# Mutating a nanobody against a Streptomyces nucleoid-associated protein

The target was the nucleoid-associated protein HA039_15255 from Streptomyces liangshanensis, or possibly one domain of it. The site combined an exposed strand with neighboring helices, offering backbone groups, hydrophobic side chains and several glutamates.

Target sequence: MSQLLQQAQQMQAGLLAAQRELTELAIEGSAGGGAVRVTVDGALQLKHVFIAPEAADPNDTEHLARLILTATENARASARETATSALLPAIADTLTHGIRQHLDPRHPNAAQRPRPTPE

Starting nanobody: QVQLVESGGGVVQTGDSLMLSCTVSGHTSNIYAMGWFRQTPRKQREFVAAILVSNGNKIYGNSVKGRFTVSRDNAKNMVYLRMNSLKPEDTAVYFCAVLLDRSPAPIMADGYNYWGQGTQVTVSS

Predicted complex (target, then binder):
């Protein structure tokens, strides 16, 4: 099997591993002084919502809804930032590794040799 | 410029709880995140938990989510790790660390600027 196919598989495996690591994280945001807390993973999937009894007033459900939205957006903002900061180095490493393996200006057929460009 | 001192480690039994503390001193005005990492002799440093200073948001690694809680006392420049339902697999040296910059992510040890000396936690069967 060609060296190029093996390298492409390693690059894909590295990106998939980074994505899996992100989905295993738990990122918690809060609102109302902690009365509502929302947990998402690194892929922005909602995993858990905590509502303190004092935030669950049946006579003011609009306020509870706003707290949930705020906590969710806080959690997702941190999750997006974490995912971007974690994935950018992985993407850069993948591209740099592929470029180094193809030290000529051409694609995989000519690119059995890495390009001599900086990362 | 920032100094970190962990405390609270020790030997406990499976199922026990333990709380680690980290005192942060020096120039603390630009801290982005405070994190906990752990290391065993044969493994690279593992991300445990972090708290973001600006909004109090918390991040937990897979192996500890649901069991550990990170928290912060702003007034005392302290960060805590409450460890519940401890398992022998939690045996490690635990490090507190400070991240000054949004990049790399709080889960990445290589980005942290200042580290404590570590405190040993040992969980017996």

Numbering runs sequentially along each chain, without an antibody scheme. Every structure and binding effect described here came from computation rather than measurement.

In the starting model, the backbones of nanobody Lys58 and Tyr60 paired with target Glu28 and Ala26. Framework Phe47 rested on target Leu25, while CDR3 lay along the helix carrying Glu81, Thr82 and Ser85. Each variant was built on the best design so far and compared with it. Mutated residues always belong to the nanobody.

## Lysine in place of Tyr32, proline in place of Ala105

Tyr32 in CDR1 hydrogen-bonded to target Glu81, and Ala105 in CDR3 sat against target Thr82 and Ser85. Together, the mutations were predicted to destabilize the complex severely and were dropped. The variant could not be placed reliably on the target. Proline may have distorted the loop, or losing tyrosine may have mattered, but the effects could not be separated.

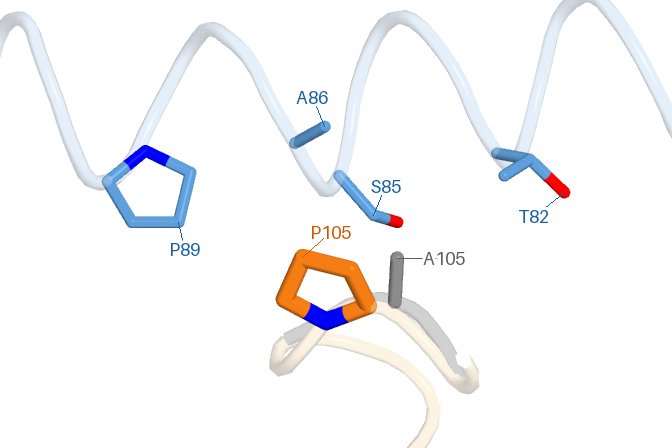
Proline in place of Ala105 near target Thr82, Ser85, Ala86 and Pro89, with the old side chain gray, the new one orange and target residues blue. Only one of the repeated predictions is pictured each time, with dashes for its possible hydrogen bonds; a bond that most other predictions lack is treated as absent in the text.

## Glycine in place of Asn55

Asn55 in CDR2 only grazed target Ser78. With glycine there, computed binding went down sharply, and the starting design stayed. No dependable pose emerged. So light a contact hardly explains the loss, though glycine's flexibility may have loosened CDR2.

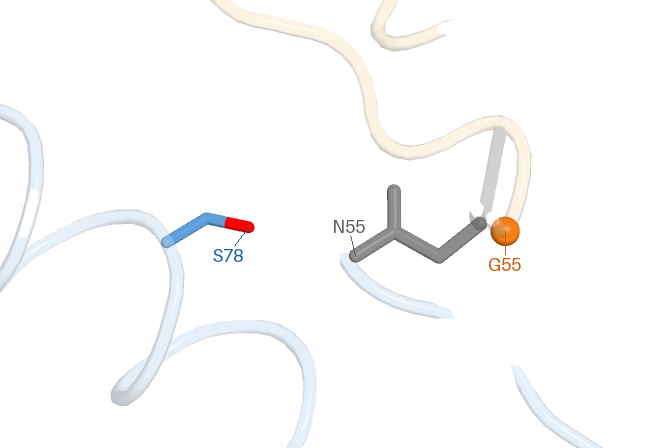
Glycine in place of Asn55 near target Ser78, with the variant overlaid on the earlier design's pose.

## Glycine in place of Asn55, tyrosine in place of Pro104

This variant combined the mutation beside target Ser78 with one at CDR3 Pro104, which brushed target Ser85. The pair was computed to be highly unfavorable and was discarded. Its position on the target was again uncertain. Glycine alone had done the same, so little could be concluded about the tyrosine.

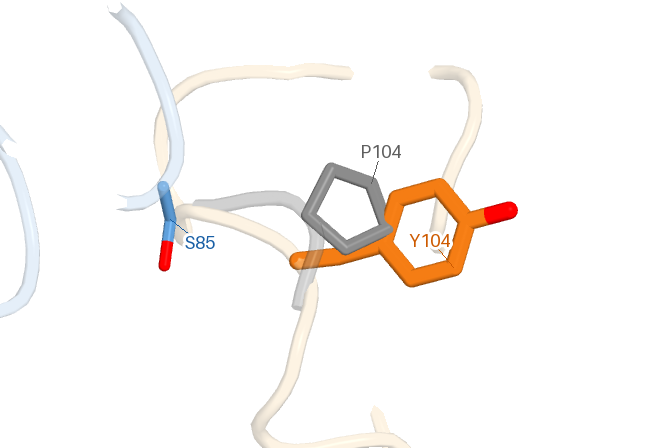
Tyrosine in place of Pro104 near target Ser85, with the variant superimposed on the earlier design's pose.

## Arginine in place of Asn57

Asn57 in CDR2 lay against target Glu28 and Ser78, hydrogen-bonding to Ser78 and the backbone of Asn74. Arginine was predicted to weaken binding greatly and was not kept. The model found no convincing arrangement. Despite the nearby glutamate, a long charged side chain probably could not reproduce the short amide's hydrogen bonds.

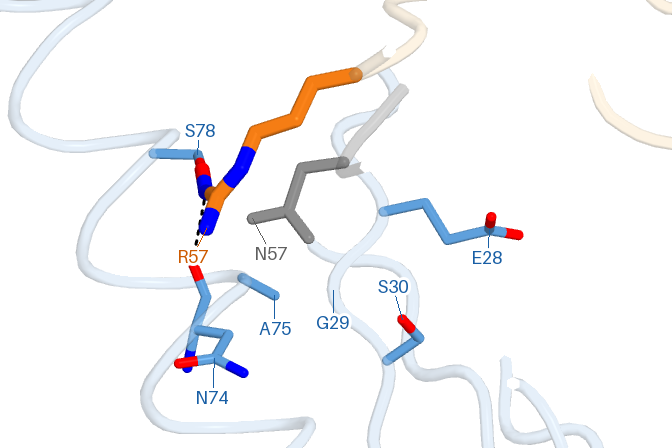
Arginine in place of Asn57 among target Glu28, Gly29, Ser30, Asn74, Ala75 and Ser78.

## Tyrosine in place of Pro104, glutamine in place of Met108

Both original CDR3 residues made only glancing contact, Pro104 with target Ser85 and Met108 with target Ala86. The modelled interface improved greatly, making this variant the best design so far.

Tyr104 still just brushed Ser85, and Gln108 lightly touched target Ser85, Ala86 and Pro89. Nanobody Tyr32 gained packing against target Glu81, while Arg102 lost it. These small shifts hardly account for the gain. The loop may have settled better, but neither mutation could be credited alone.

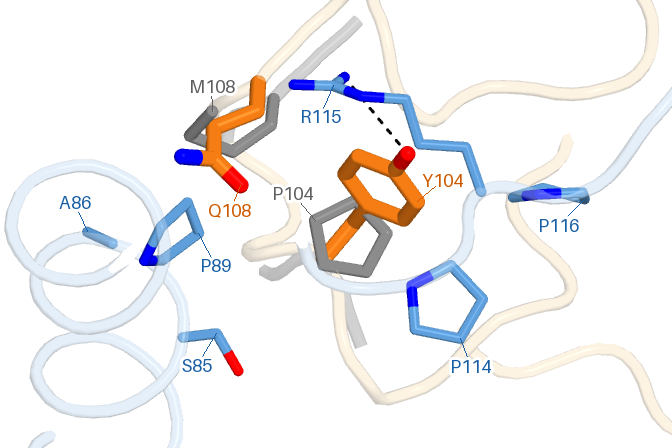
Tyrosine in place of Pro104 and glutamine in place of Met108, with target Ser85, Ala86, Pro89 and Pro114 to Pro116.

## Asparagine in place of Asp110

Asp110 in CDR3 had no persistent contact with the target. Removing its charge left computed binding about the same, so aspartate stayed. Asparagine found no steady partner either, consistent with a position outside the interface.

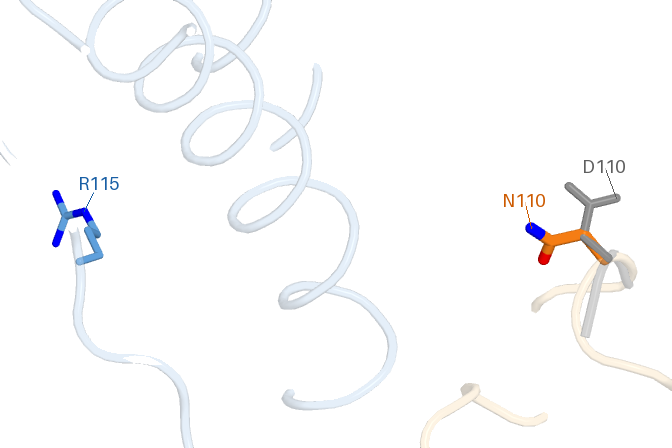
Asparagine in place of Asp110, shown with target Arg115.

## Tyrosine in place of Ile107

In the best design so far, CDR3 Ile107 rested on target Leu25. Tyrosine was predicted to strengthen binding and was carried forward.

The ring reached target Glu21, Thr82 and Ala86 as well as Leu25, probably covering a surface between the helices that isoleucine was too small to span. Nanobody Ile59 also gained contact with Leu25. A backbone hydrogen bond formed between nanobody Asn62 and target Glu24, while Lys65 lost its bond to that residue's backbone.

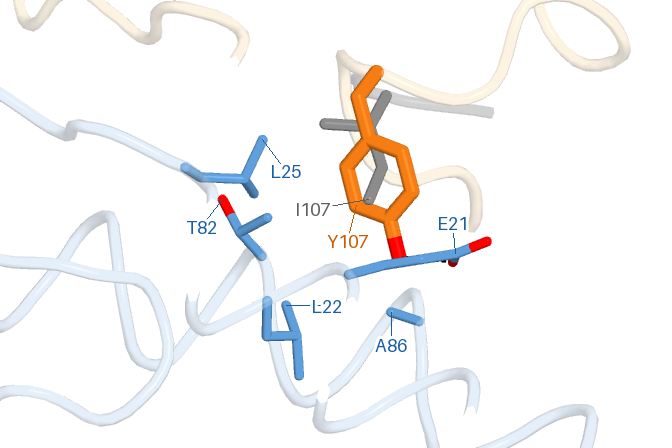
Tyrosine in place of Ile107 beside target Glu21, Leu22, Leu25, Thr82 and Ala86.

## Asparagine in place of Ser103

Ser103 in CDR3 made faint contact with target Ser85. The modelled interface was essentially unchanged by asparagine, and serine was retained. The amide skimmed target Ser85 and Pro89, apparently too lightly to matter.

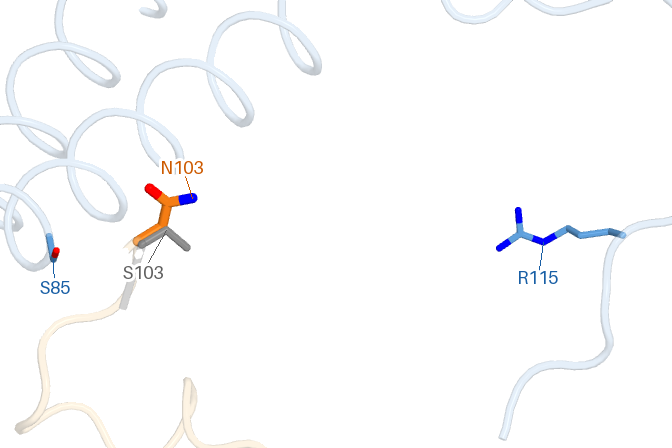
Asparagine in place of Ser103 with target Ser85 and Arg115.

## Histidine in place of Ser103

The same serine, at the fringe of target Ser85, was next exchanged for a ring. Histidine was computed to be roughly neutral and was not adopted. It too only grazed Ser85, suggesting there was no pocket here to fill.

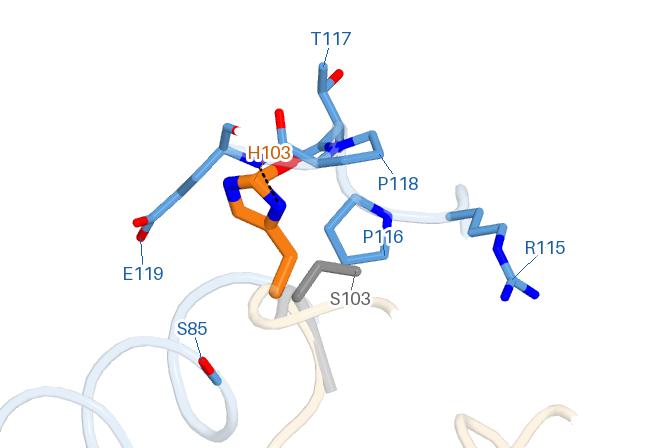
Histidine in place of Ser103 with target Ser85 and Arg115 to Glu119.

## Leucine in place of Asn57

Leucine offered a side chain of similar size at Asn57, which touched target Glu28 and hydrogen-bonded to Ser78 and the Asn74 backbone. Computed binding fell steeply, so asparagine remained. The variant had no trustworthy pose. Leucine's side chain cannot form hydrogen bonds, and together with the arginine result, this suggested a need for a short, precisely placed polar group.

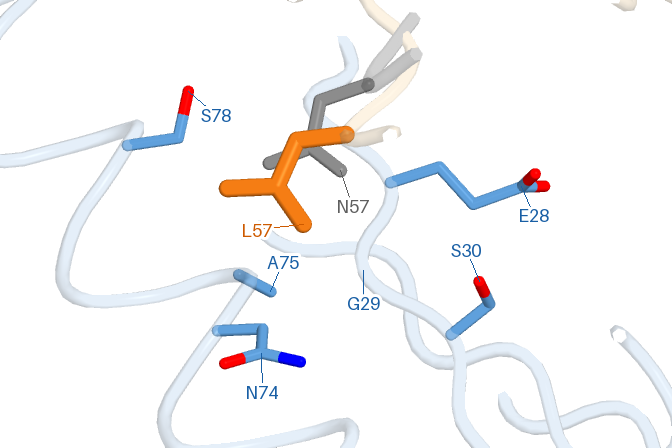
Leucine in place of Asn57 among target Glu28 to Ser30, Asn74, Ala75 and Ser78.

## Tryptophan in place of Leu52

Leu52 in CDR2 only just reached target Ser78. Tryptophan was predicted to stabilize the complex, and this variant became the best design so far.

The indole lay against target Ile27 and Ser78, likely filling space between strand and helix. Nanobody Ala105 regained packing on target Thr82. The gain came despite the loss of hydrogen bonds present in the preceding design, from nanobody Asn55 to Ser78 and from the Arg102 backbone to target Ser85.

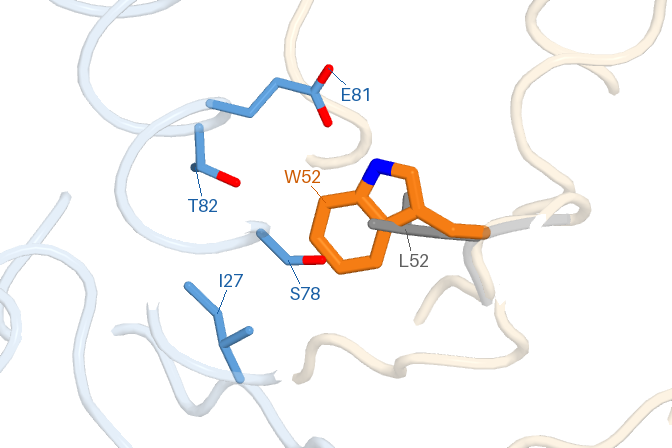
Tryptophan in place of Leu52 beside target Ile27, Ser78, Glu81 and Thr82.

## Phenylalanine in place of Tyr32, arginine in place of Ser103

Tyr32 both leaned on and hydrogen-bonded to target Glu81, while the Ser103 backbone now bonded to target Ser85. The pair made little difference to predicted binding and was set aside.

Phenylalanine retained only a light touch on Glu81. Arg103 kept the backbone bond, and nanobody Gln108 gained one to the Ser85 backbone. The tyrosine hydroxyl seemed dispensable, although a gain could have masked its loss.

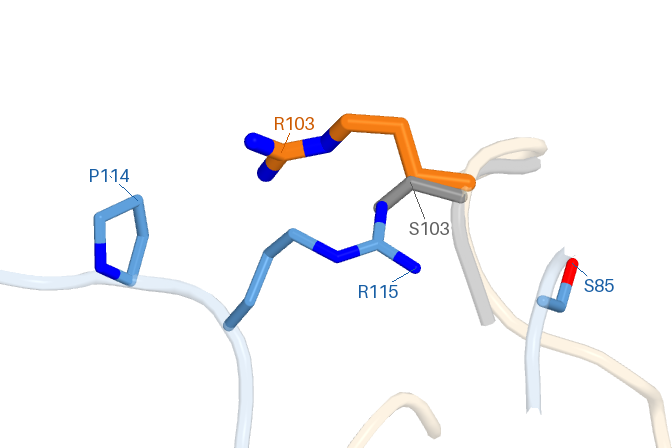
Arginine in place of Ser103 with target Ser85, Pro114 and Arg115.

## Phenylalanine in place of both Tyr104 and Tyr107

Tyr104 brushed target Ser85, and Tyr107 covered target Leu25, Thr82 and Ala86. With both hydroxyls removed, computed binding held about level, and the tyrosines stayed. Phe104 remained peripheral, while Phe107 covered the same patch plus target Glu21. The ring therefore appeared to be what counted at position 107.

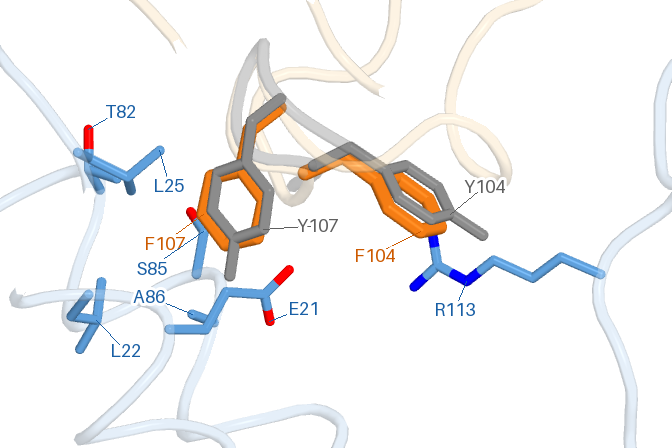
Phenylalanine in place of Tyr104 and Tyr107, with target Glu21, Leu22, Leu25, Thr82, Ser85, Ala86 and Arg113.

## Asparagine in place of Ile59

Ile59 in CDR2 nestled against target Leu25 and Ile27, between the nanobody residues that paired with the target strand. The modelled interface deteriorated badly with asparagine, and isoleucine was kept. No well-defined complex resulted. A polar amide probably suited this hydrophobic patch poorly, and asparagine also favors strand geometry less than isoleucine does.

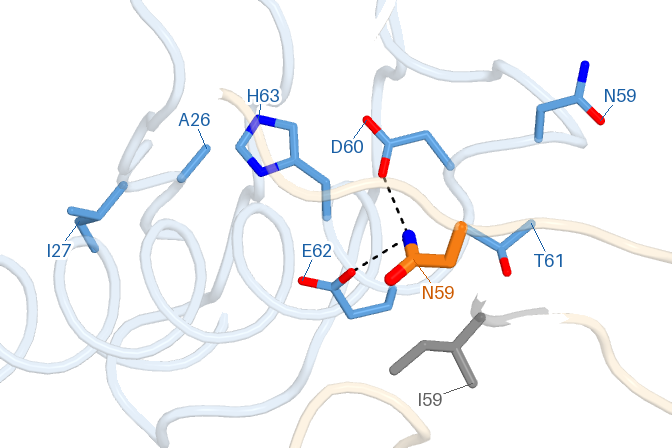
Asparagine in place of nanobody Ile59, shown with the target's Ala26, Ile27 and Asn59 to His63.

## Lysine in place of Tyr32, asparagine in place of Arg102

Both original residues engaged target Glu81, Tyr32 through packing and a hydrogen bond, and CDR3 Arg102 through a salt bridge. The combination was predicted to leave stability much as it was and was not carried forward.

Asn102 had no lasting target contact, but Lys32 took over the salt bridge and nanobody Trp52 gained a hydrogen bond to Glu81, which may have compensated. Lysine's acceptability here cast suspicion on Pro105 in the first variant, though the backgrounds differed.

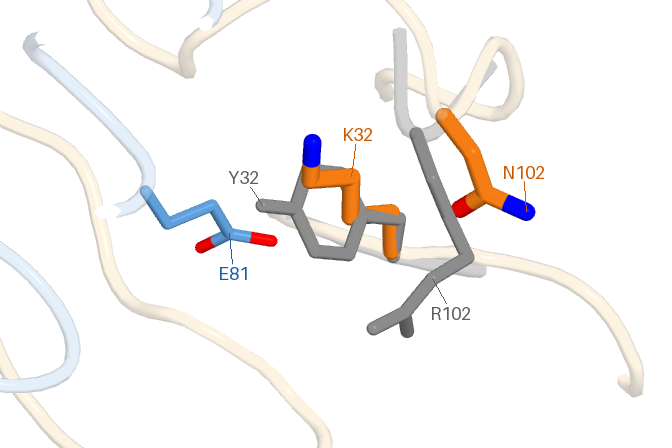
Lysine in place of Tyr32 and asparagine in place of Arg102 around target Glu81.

## Glutamate in place of Tyr32

This mutation put an acid where tyrosine had packed against and hydrogen-bonded to target Glu81. Computed binding showed no clear change, and tyrosine stayed. Glu32 sat close to the like-charged Glu81, so the contacts did not explain the tolerance. Solvent exposure or nearby nanobody Arg102 may have softened the repulsion.

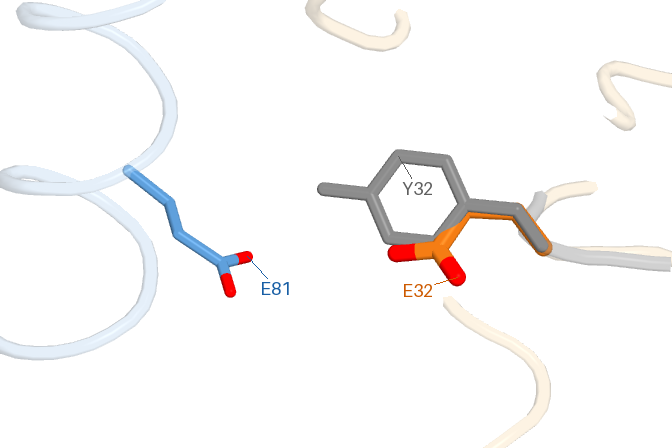
Glutamate in place of Tyr32 near target Glu81.

## Asparagine in place of Ser103, with Trp52 present

Ser103 now hydrogen-bonded to target Ser85 through its backbone, a different setting from the earlier asparagine variant. The mutation was computed to be neither favorable nor unfavorable overall, so serine remained.

Asn103 preserved that bond, added one to the backbone of target Arg115, and lay against Arg115 and Pro116. These residues belong to the proline-rich tail, which may be too mobile to reward extra contacts.

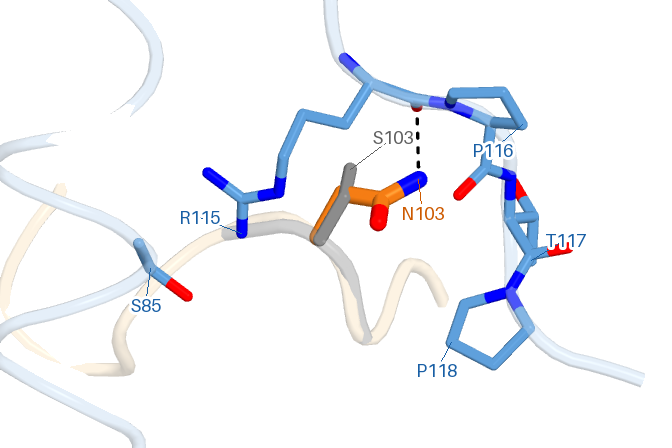
Asparagine in place of Ser103 with target Ser85 and Arg115 to Pro118.

## Lysine in place of Arg102

Arg102 formed a salt bridge with target Glu81. Predicted binding scarcely moved with lysine, and arginine was retained. Lys102 lost the bridge and merely skimmed target Ser85, suggesting that this charge pair contributed little.

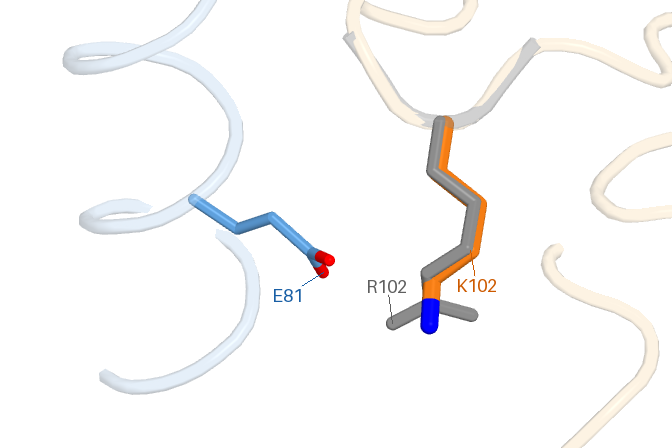
Lysine in place of Arg102, shown with target Glu81.

## The best design overall

The best design had tryptophan in place of Leu52, tyrosine in place of Pro104 and Ile107, and glutamine in place of Met108. It was predicted to bind far more strongly than the starting nanobody, with a confidently modelled interface.

Final nanobody: QVQLVESGGGVVQTGDSLMLSCTVSGHTSNIYAMGWFRQTPRKQREFVAAIWVSNGNKIYGNSVKGRFTVSRDNAKNMVYLRMNSLKPEDTAVYFCAVLLDRSYAPYQADGYNYWGQGTQVTVSS

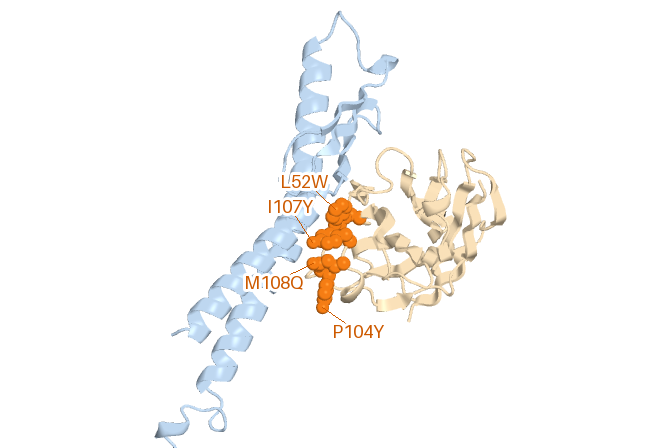
The whole final complex, with the target pale blue, the nanobody pale orange and side chains that differ from the start as orange spheres.

## What this target wants from a binder

The predictions favored backbone pairing with target Ala26 and Glu28, surrounded by hydrophobic cover for Leu25 and Ile27. On the nanobody, that meant isoleucine at 59, tryptophan at 52 and an aromatic ring at 107 reaching target Thr82 and Ala86. Position 57 suited a short amide bonding to target Ser78 and the Asn74 backbone. Tyr104 and Gln108 were favored as a pair, for reasons the contacts left unclear.

The models argued against glycine at nanobody position 55, arginine or leucine at 57, asparagine at 59 and, less certainly, proline at 105. In the later designs, positions 32, 102, 103 and 110 accepted substitutions without predicted benefit. Filling the space between the target's strand and helices was favored over adjusting charges around its Glu81 or reaching for its tail.